The target was a PadR family transcriptional regulator from Gemmatimonadota, or possibly one domain of that protein. Its site was largely helical, with a nonpolar surface bordered by charged side chains.

The target sequence: MKKRLAGFEELVLLATGSLGEEAYGVTVQQRLEAETGSAVALGAVYAVLDRLERKGYVRSAWGEATPRRGGRRKRMFRVTAPGVTALRAMGRIRSRLALLHRDQT

The starting binder, a nanobody: QVQLQESGGGLVQPGGSLRLSCAASGLTSDYYSWSWYRQAPGKERELVATTSILGGGTQYADSVKGRFTISRDNAKNTVSLQMNSLKPEDTAVYYCNLGALGSTGFETYWGQGTQVTVSS

Modelled complex:
Amino acid sequence: MKKRLAGFEELVLLATGSLGEEAYGVTVQQRLEAETGSAVALGAVYAVLDRLERKGYVRSAWGEATPRRGGRRKRMFRVTAPGVTALRAMGRIRSRLALLHRDQT
Amino acid sequence: QVQLQESGGGLVQPGGSLRLSCAASGLTSDYYSWSWYRQAPGKERELVATTSILGGGTQYADSVKGRFTISRDNAKNTVSLQMNSLKPEDTAVYYCNLGALGSTGFETYWGQGTQVTVSS
């Protein structure tokens, strides 16, 4: 049985996708902290992003170097079509489980 | 296709209250977040309040904390903004915004806006 997204992988993938063209380590970290209300280590963000890239769910590329950033490029991330598909599959499972609980509206 | 319809704007005296609502039609995503933005004449559009995608919390601009409350009703696909203790500086066009995961990625939808005027 293939595993779906792990819980933290789902959060990182959602954060990355929601940032669009602005997704890099620090912005993903900040978005995750906003979503969870908890501190998130930048190293953990990069470790998960690397794992997601090995799975084909994200793609990275080096952005433009600028003098204001000390001349260093940012490693930019984008969610791939397989990544979107994986998120949607998790969303359907979540919605199905919520219906089994017969949520009171 | 997702469409947003806002309601609830109007004229109110300082210290008064208004409740804005926004309804989405055509929403099929399992991952989405609501936001309210506002734009006063001659100013940039600014974020007022937002919900999290997974429902873990809400965030507010400092200028409205303690006075405004955002809430969502997933069964009706609506979001509301309760605005209390209104001040003249809250005068603006208020826009609802929905960010949702679609088939090719995250997509953003805007309402047409509703005028809120706070005047003595």
């Amino acid at each position: 049985m293939k595993k779906r997204l792990a819980g933290f992988e789902e959060l990182v993938l959602l954060a990355t996708g929601s940032l669009g063209e602005e997704a890099y380590g620090v912005t993903v970290q900040q978005r995750l902290e906003a979503e969870t209300g908890s501190a998130v280590a930048l190293g953990a963000v990069y470790a998960v992003l690397d794992r997601l890239e090995r799975k084909g769910y994200v793609r990275s590329a080096w952005g433009e170097a600028t003098p204001r950033r000390g001349g260093r490029r940012k490693r930019m991330f984008r969610v791939t079509a397989p990544g979107v598909t994986a998120l949607r599959a998790m969303g359907r499972i979540r919605s199905r489980l919520a219906l089994l609980h017969r949520d009171q509206t | 296709q997702v469409q947003l319809q806002e309601s609830g704007g109007g004229l109110v005296q300082p210290g008064g209250s208004l409740r804005l609502s926004c309804a989405a039609s055509g929403l099929t995503s399992d991952y989405y977040s609501w936001s309210w933005y506002r734009q006063a004449p001659g100013k940039e559009r600014e974020l007022v309040a937002t919900t999290s995608i997974l429902g873990g919390g809400t965030q507010y601009a400092d200028s409205v904390k303690g006075r405004f409350t955002i809430s969502r009703d997933n069964a009706k696909n609506t979001v509301s903004l309760q605005m209390n203790s209104l001040k003249p500086e809250d005068t603006a066009v208020y826009y609802c915004n929905l960010g949702a995961l679609g088939s090719t990625g995250f997509e953003t939808y805007w309402g047409q806006g509703t005028q809120v005027t706070v005047s003595s």

Residues were numbered sequentially along each chain, without an antibody scheme. All structures and effects came from computation, and none was measured by experiment.

At the outset, the binder's CDR1 placed D30 and Y31 around target G91. In CDR2, S52 and I53 met target E35, while L54 lay against target L11 and L14. CDR3 set L101 against target L87 and R88, and F106 against target L14, G17 and S18. Each mutant was compared with the parent sequence, meaning the best design up to that point.

The first mutant, D30V with F106V, was assessed for binding and predicted to bind far less strongly than the parent sequence. Binder D30 had hydrogen-bonded to target S95 and the R92 backbone, which a valine side chain cannot do, and valine also offered less surface than the F106 ring. The mutant could not be placed reliably on the target, and neither substitution could be blamed alone.

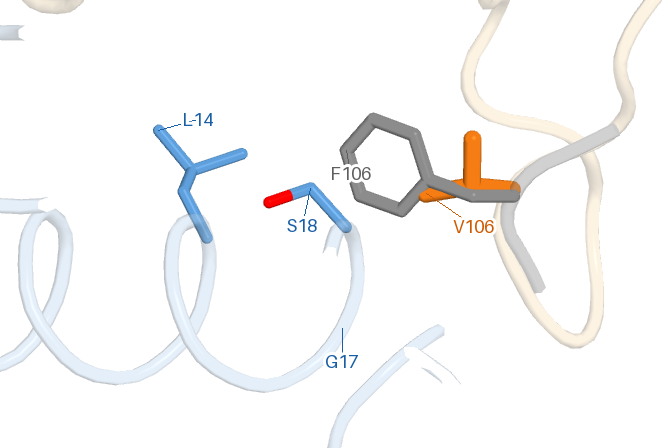
F106V overlaid on the parent's pose near target L14, G17 and S18, with the old side chain gray, the new one orange and target residues blue. Only one of the repeated predictions is pictured each time, with dashes for its possible hydrogen bonds; a bond that most other predictions lack is treated as absent in the text.

The thing to know about G99N was that it strengthened the predicted interaction. Glycine at this CDR3 position had made no lasting contact, whereas asparagine hydrogen-bonded to the backbone of target S18. Binder Y31 also gained a hydrogen bond to target R94. The amide probably helped by reaching a polar backbone group that glycine had left unused, and this mutant became the parent sequence.

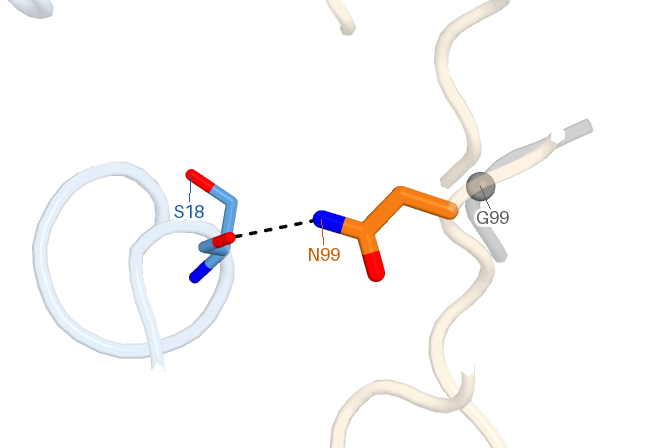
G99N beside target S18.

S33T, in CDR1, was computed to be unfavorable for binding. Serine had only grazed target R31, and threonine grazed both R31 and E35, while binder I53 gained contact with target L14. These small changes did not explain the decline, and serine stayed.

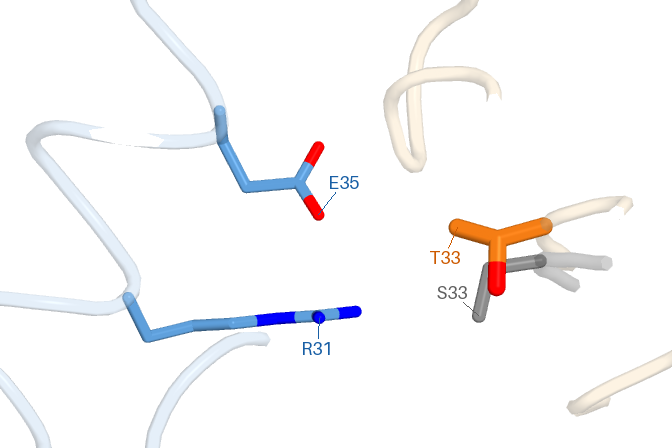
S33T with target R31 and E35.

Given L101M and G105S, the binder was expected to bind the target better. Methionine kept leucine's contacts with target L87 and R88 and also reached V84, as a longer, flexible nonpolar chain might. Binder position 105 brushed target V84 both before and after. Elsewhere, the backbones of binder T51 and G57 gained hydrogen bonds to target R31 and A34, respectively, while CDR1 lost those to target S95 and E10. The credit could not be divided, and both substitutions were carried forward.

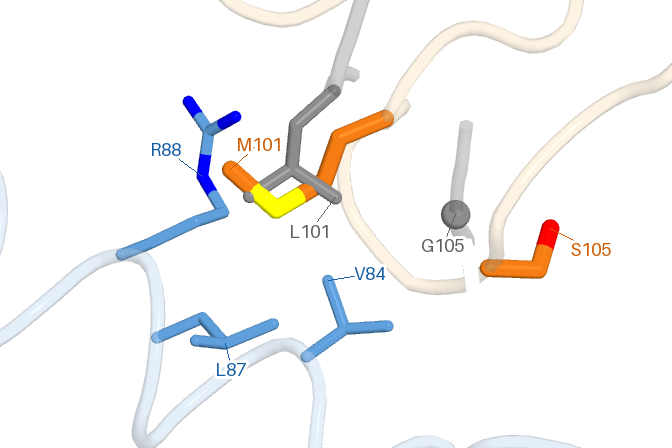
L101M and G105S with target V84, L87 and R88.

It seemed that S52V with S103D left the predicted affinity higher. In this parent, binder S52 had only skimmed target R31 and E35, but valine settled against A34 and E35, plausibly using the alanine methyl and the glutamate's carbon stem. Binder D103, like the serine before it, stayed at the fringe of target V84 and R88.

The surroundings shifted too. Binder E44, in the framework, met target R68, binder T50 met target R31, and the binder's G55 backbone bonded to target E35. The recent hydrogen bonds from binder T51 and G57 disappeared. Both substitutions entered the parent sequence, their separate effects unknown.

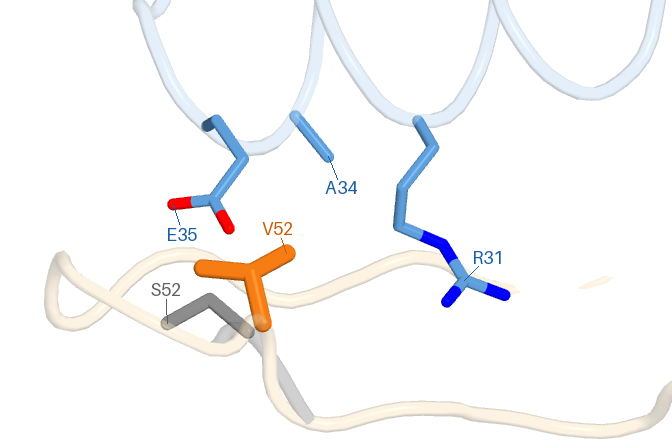
S52V with target R31, A34 and E35.

For V52H with T104F, binding was expected to fall sharply. Histidine kept valine's contacts and added a hydrogen bond to target R31, while position 104 remained peripheral, near target A81 and V84. However, binder E44 and T50 lost their packing against target R68 and R31. Added bulk may have disturbed the fit, and the pair was dropped.

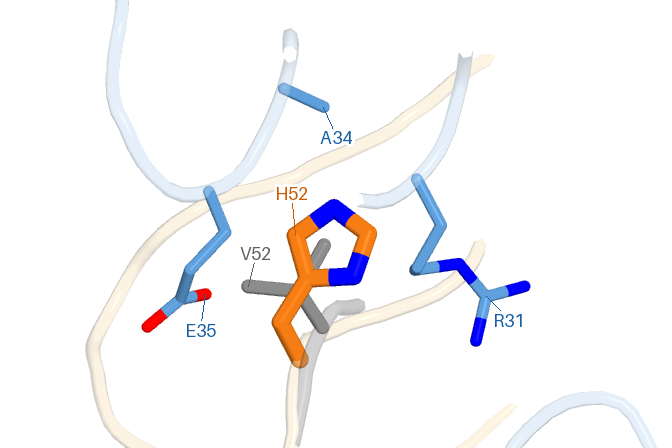
V52H with target R31, A34 and E35.

The mutant carrying N99Q and F106V was predicted to bind much less strongly than the parent sequence. Binder N99 had bonded to the target's S18 backbone, and F106 by now lay among target L14, G17, V79, V84 and L87. Lengthening the amide or shrinking the nonpolar side chain could each have hurt, but no dependable complex emerged to show how.

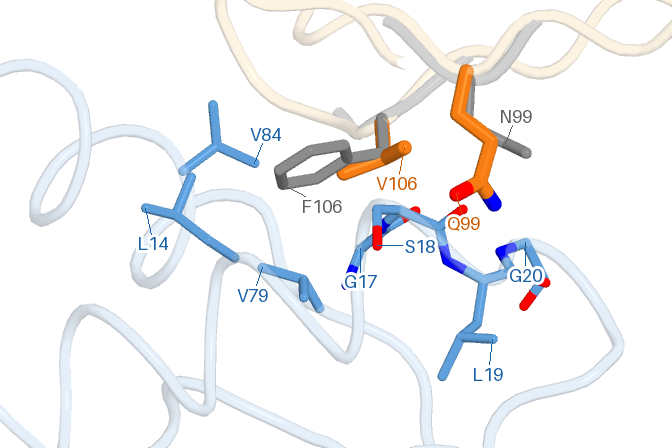
F106V and N99Q superimposed on the parent's pose, near target L14, G17, S18, V79 and V84.

The point about G57Y was that it greatly weakened the modelled interaction. Glycine had lightly touched target A34, whereas tyrosine lay across R31, A34 and E35. New contacts appeared elsewhere, including hydrogen bonds from binder S33 to the target's S18 backbone and from the binder's M101 backbone to target R88. Yet binder E44, T50 and V52 lost their packing with target R68, R31 and A34, respectively. The ring apparently made its contacts at its neighbors' expense, and glycine was retained.

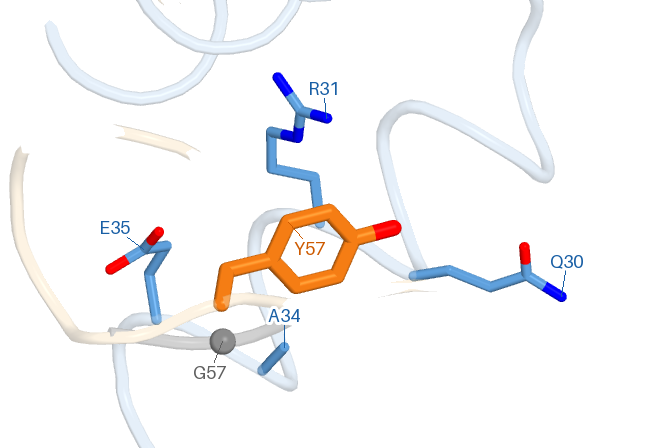
G57Y with target Q30, R31, A34 and E35, the parent binder overlaid on the new pose.

G57L with F106Y was computed to be highly unfavorable for binding. Leucine rested on target A34 and E35, the very residues that binder V52 gave up, which suggested competition for the same surface. Tyrosine at 106 kept most of phenylalanine's contacts but lost target L14. Either change could have contributed, and neither was kept.

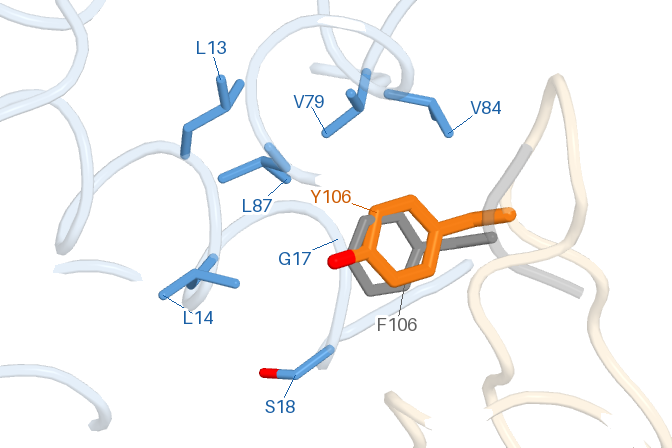
F106Y among target L14, G17, V79, V84 and L87.

With S105N and G in place of F106, that is F106G, the binder was expected to bind far worse. Binder S105 had scarcely reached target V84, whereas F106 had covered the nonpolar patch around it. No credible bound arrangement was found. Removing the whole ring seemed the likelier cause, though the pairing left that unproven.

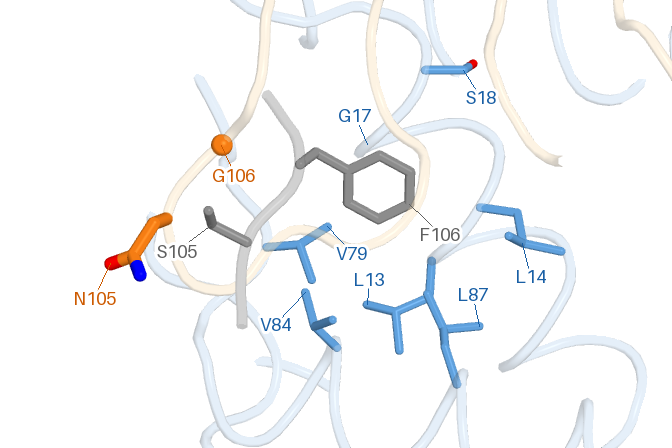
F106G and S105N placed on the parent's pose, with target L14, G17, V79, V84 and L87.

D103K with F106D appeared to leave the predicted affinity much lower, and the binder's position was again unresolved. Judging from the parent, lysine would have brought a positive charge near target R88. Aspartate would have faced target V79, V84 and L87, which could offer a charged group little in exchange for the water it shed. The parent sequence stood.

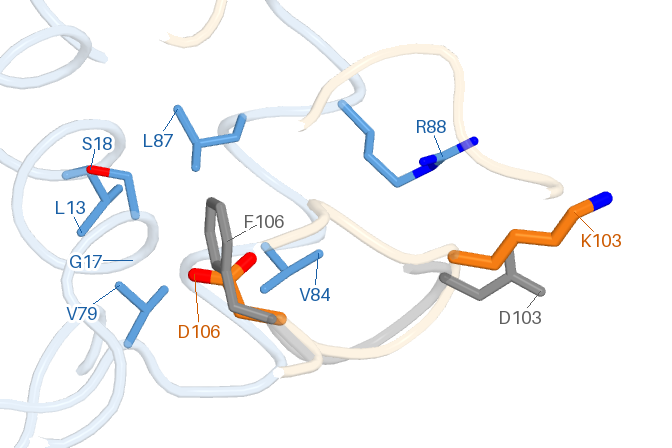
F106D and D103K overlaid on the parent's pose, with target V79, V84, L87 and R88.

For G102D with T108S, the prediction was a steep fall in binding. The backbone of binder G102 had hydrogen-bonded to target R88. Aspartate might have looked a natural partner for that arginine, but it made only glancing contact, the bond vanished, and binder M101 lost its packing on the same residue. Position 108 gave up a faint contact with target G20. Perhaps the loop needed a shape that glycine adopts more easily, although G102D was not tested alone.

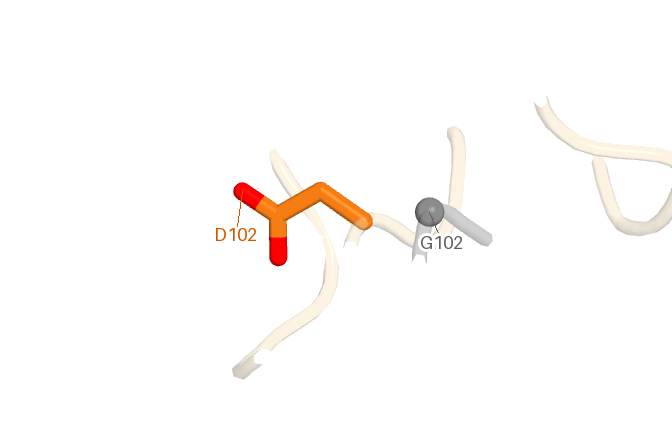
G102D, with no target residue near enough to be drawn.

When N99T with M101W was assessed, its computed binding was far weaker than the parent's, and no trustworthy pose resulted. Threonine may have been unable to reach the target's S18 backbone as asparagine had. Tryptophan may have been too bulky for methionine's place against target V84, L87 and R88. Both were discarded.

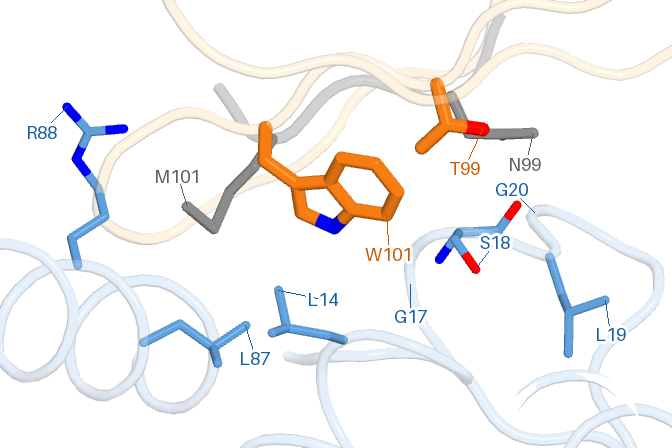
M101W and N99T superimposed on the parent's pose, near target L14, S18, L87 and R88.

What mattered about L54K was that it severely weakened the predicted interaction. Binder L54 had rested its side chain on target L14 while its backbone bonded to target E35. With lysine, the binder had no well-defined placement. Since this substitution came alone, a reasonable inference was that a charged tip suited the nonpolar surface poorly, even with a glutamate nearby.

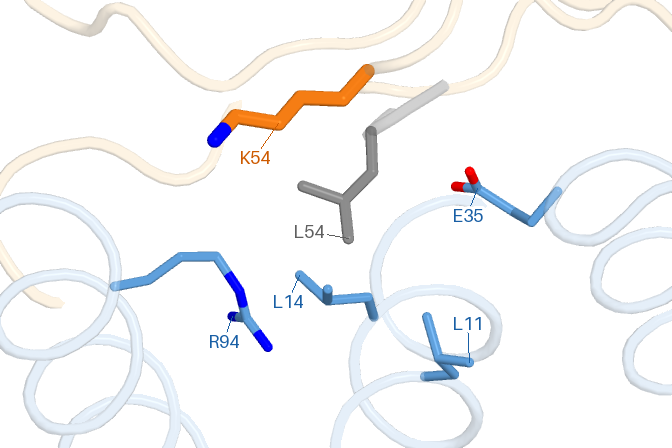
L54K placed on the parent's pose, with target L11, L14, E35 and R94.

L54Y with F106Y was strongly unfavorable for modelled binding. Binder Y54 preserved leucine's contacts and added a hydrogen bond to target R94. Next door, however, binder I53 lost both its packing on target L14 and its backbone bond to target E35, and binder V52 slipped off target A34. Binder Y106 again lost target L14. The new hydrogen bond apparently did not repay these losses, and the pair was set aside.

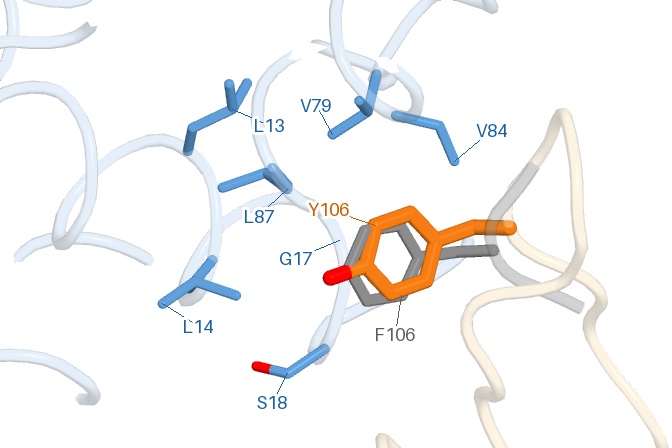
F106Y with target L14, G17, V79, V84 and L87.

Given Y31L and S105E, the binder was predicted to bind about as well as before. Binder Y31, well engaged at the outset, by now only skirted target G91 and S95, and leucine just brushed target L14. Glutamate at 105 remained marginal to target V84. Binder V52 gained target R31, while binder E44 lost its packing on target R68. Both substituted positions seemed too loosely engaged to matter much, and the parent sequence was kept.

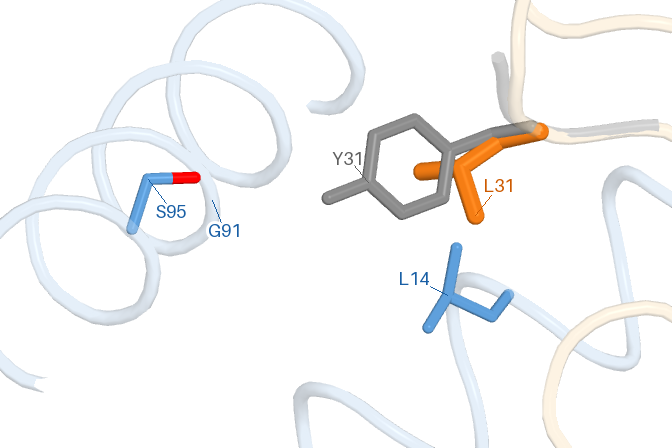
Y31L with target L14, G91 and S95.

V52K seemed to leave the computed affinity far lower. Lysine still lay against target A34 and E35, and even hydrogen-bonded to the A34 backbone. But binder T50 and I53 lost their packing on target R31 and L14, and the binder's G55 backbone lost its bond to target E35. As with histidine, a larger polar side chain here may have unsettled the rest of CDR2.

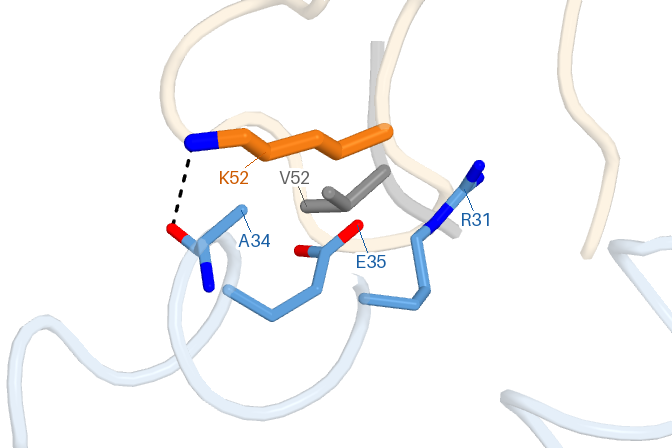
V52K with target R31, A34 and E35.

For M101Q, binding was expected to drop markedly. Methionine had sat firmly against target V84, L87 and R88, whereas glutamine touched them only lightly. Binder T50 and L54 also lost their packing on target R31 and L14. Because glutamine and methionine are similar in length, this single substitution pointed to nonpolar character as the important property.

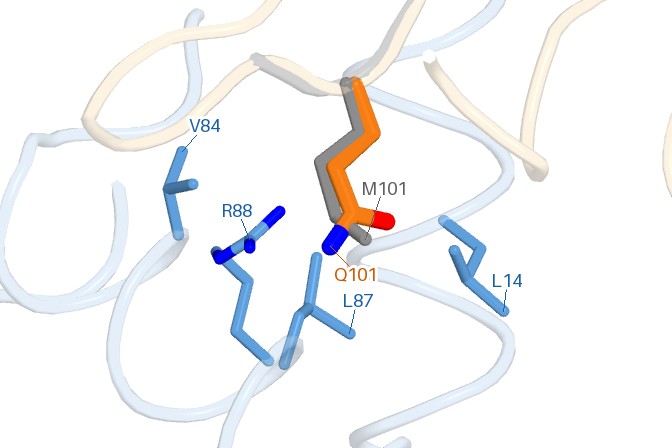
M101Q with target L14, V84, L87 and R88.

The G56E mutant was predicted to bind about as strongly as the parent sequence. Neither glycine nor glutamate made a persistent contact, so the charge probably stayed in solvent. Binder Q59 gained packing on target R31 and A34, while binder E44 lost it on target R68. The substitution was not adopted.

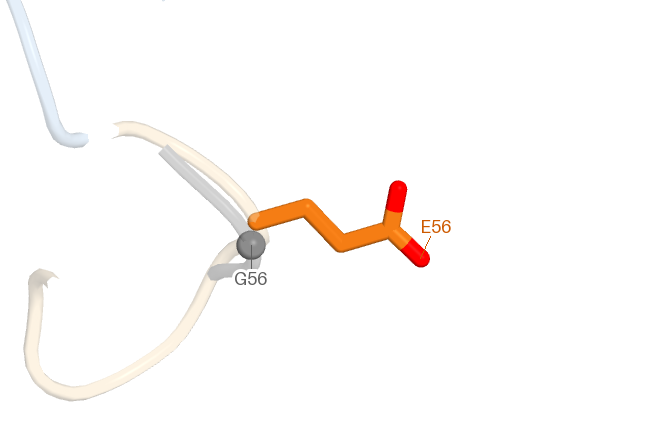
G56E, with no target residue close enough to appear.

The best design overall therefore carried S52V, G99N, L101M, S103D and G105S. It was predicted to bind far better than the starting nanobody, with moderate confidence in its modelled interface.

The final sequence: QVQLQESGGGLVQPGGSLRLSCAASGLTSDYYSWSWYRQAPGKERELVATTVILGGGTQYADSVKGRFTISRDNAKNTVSLQMNSLKPEDTAVYYCNLNAMGDTSFETYWGQGTQVTVSS

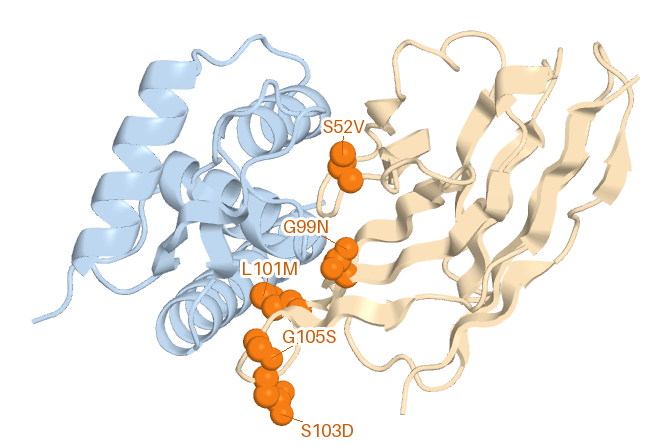
The whole final complex, with the target pale blue, the binder pale orange and the side chains that differ from the start as orange spheres.

What the predictions favored in CDR3 was nonpolar cover for the target surface around L14, V79, V84 and L87. That meant a flexible, nonpolar methionine at binder position 101 and phenylalanine at 106. Every mutant that replaced this phenylalanine fared far worse, although each carried a second substitution. Alongside them, the predictions favored asparagine at 99 to reach the target's S18 backbone, and probably glycine at 102 to keep a backbone bond to target R88.

In CDR2, they favored a compact valine at 52 against target A34 and E35, and leucine at 54 joining binder I53 on target L14. The backbone of binder residues 53 to 55 then hydrogen-bonded to target E35. Binder T50 and Q59 engaged target R31, and framework E44 formed a salt bridge with target R68, while binder positions 31, 56 and 105 tolerated the changes tried there.

The predictions argued against lysine at binder position 52 or 54, glutamine at 101, bulk at 57 and, less strongly, threonine at 33. Several larger side chains gained contacts of their own while the design as a whole fared worse, so the computed preference was for side chains that fitted without dislodging the main contacts around them.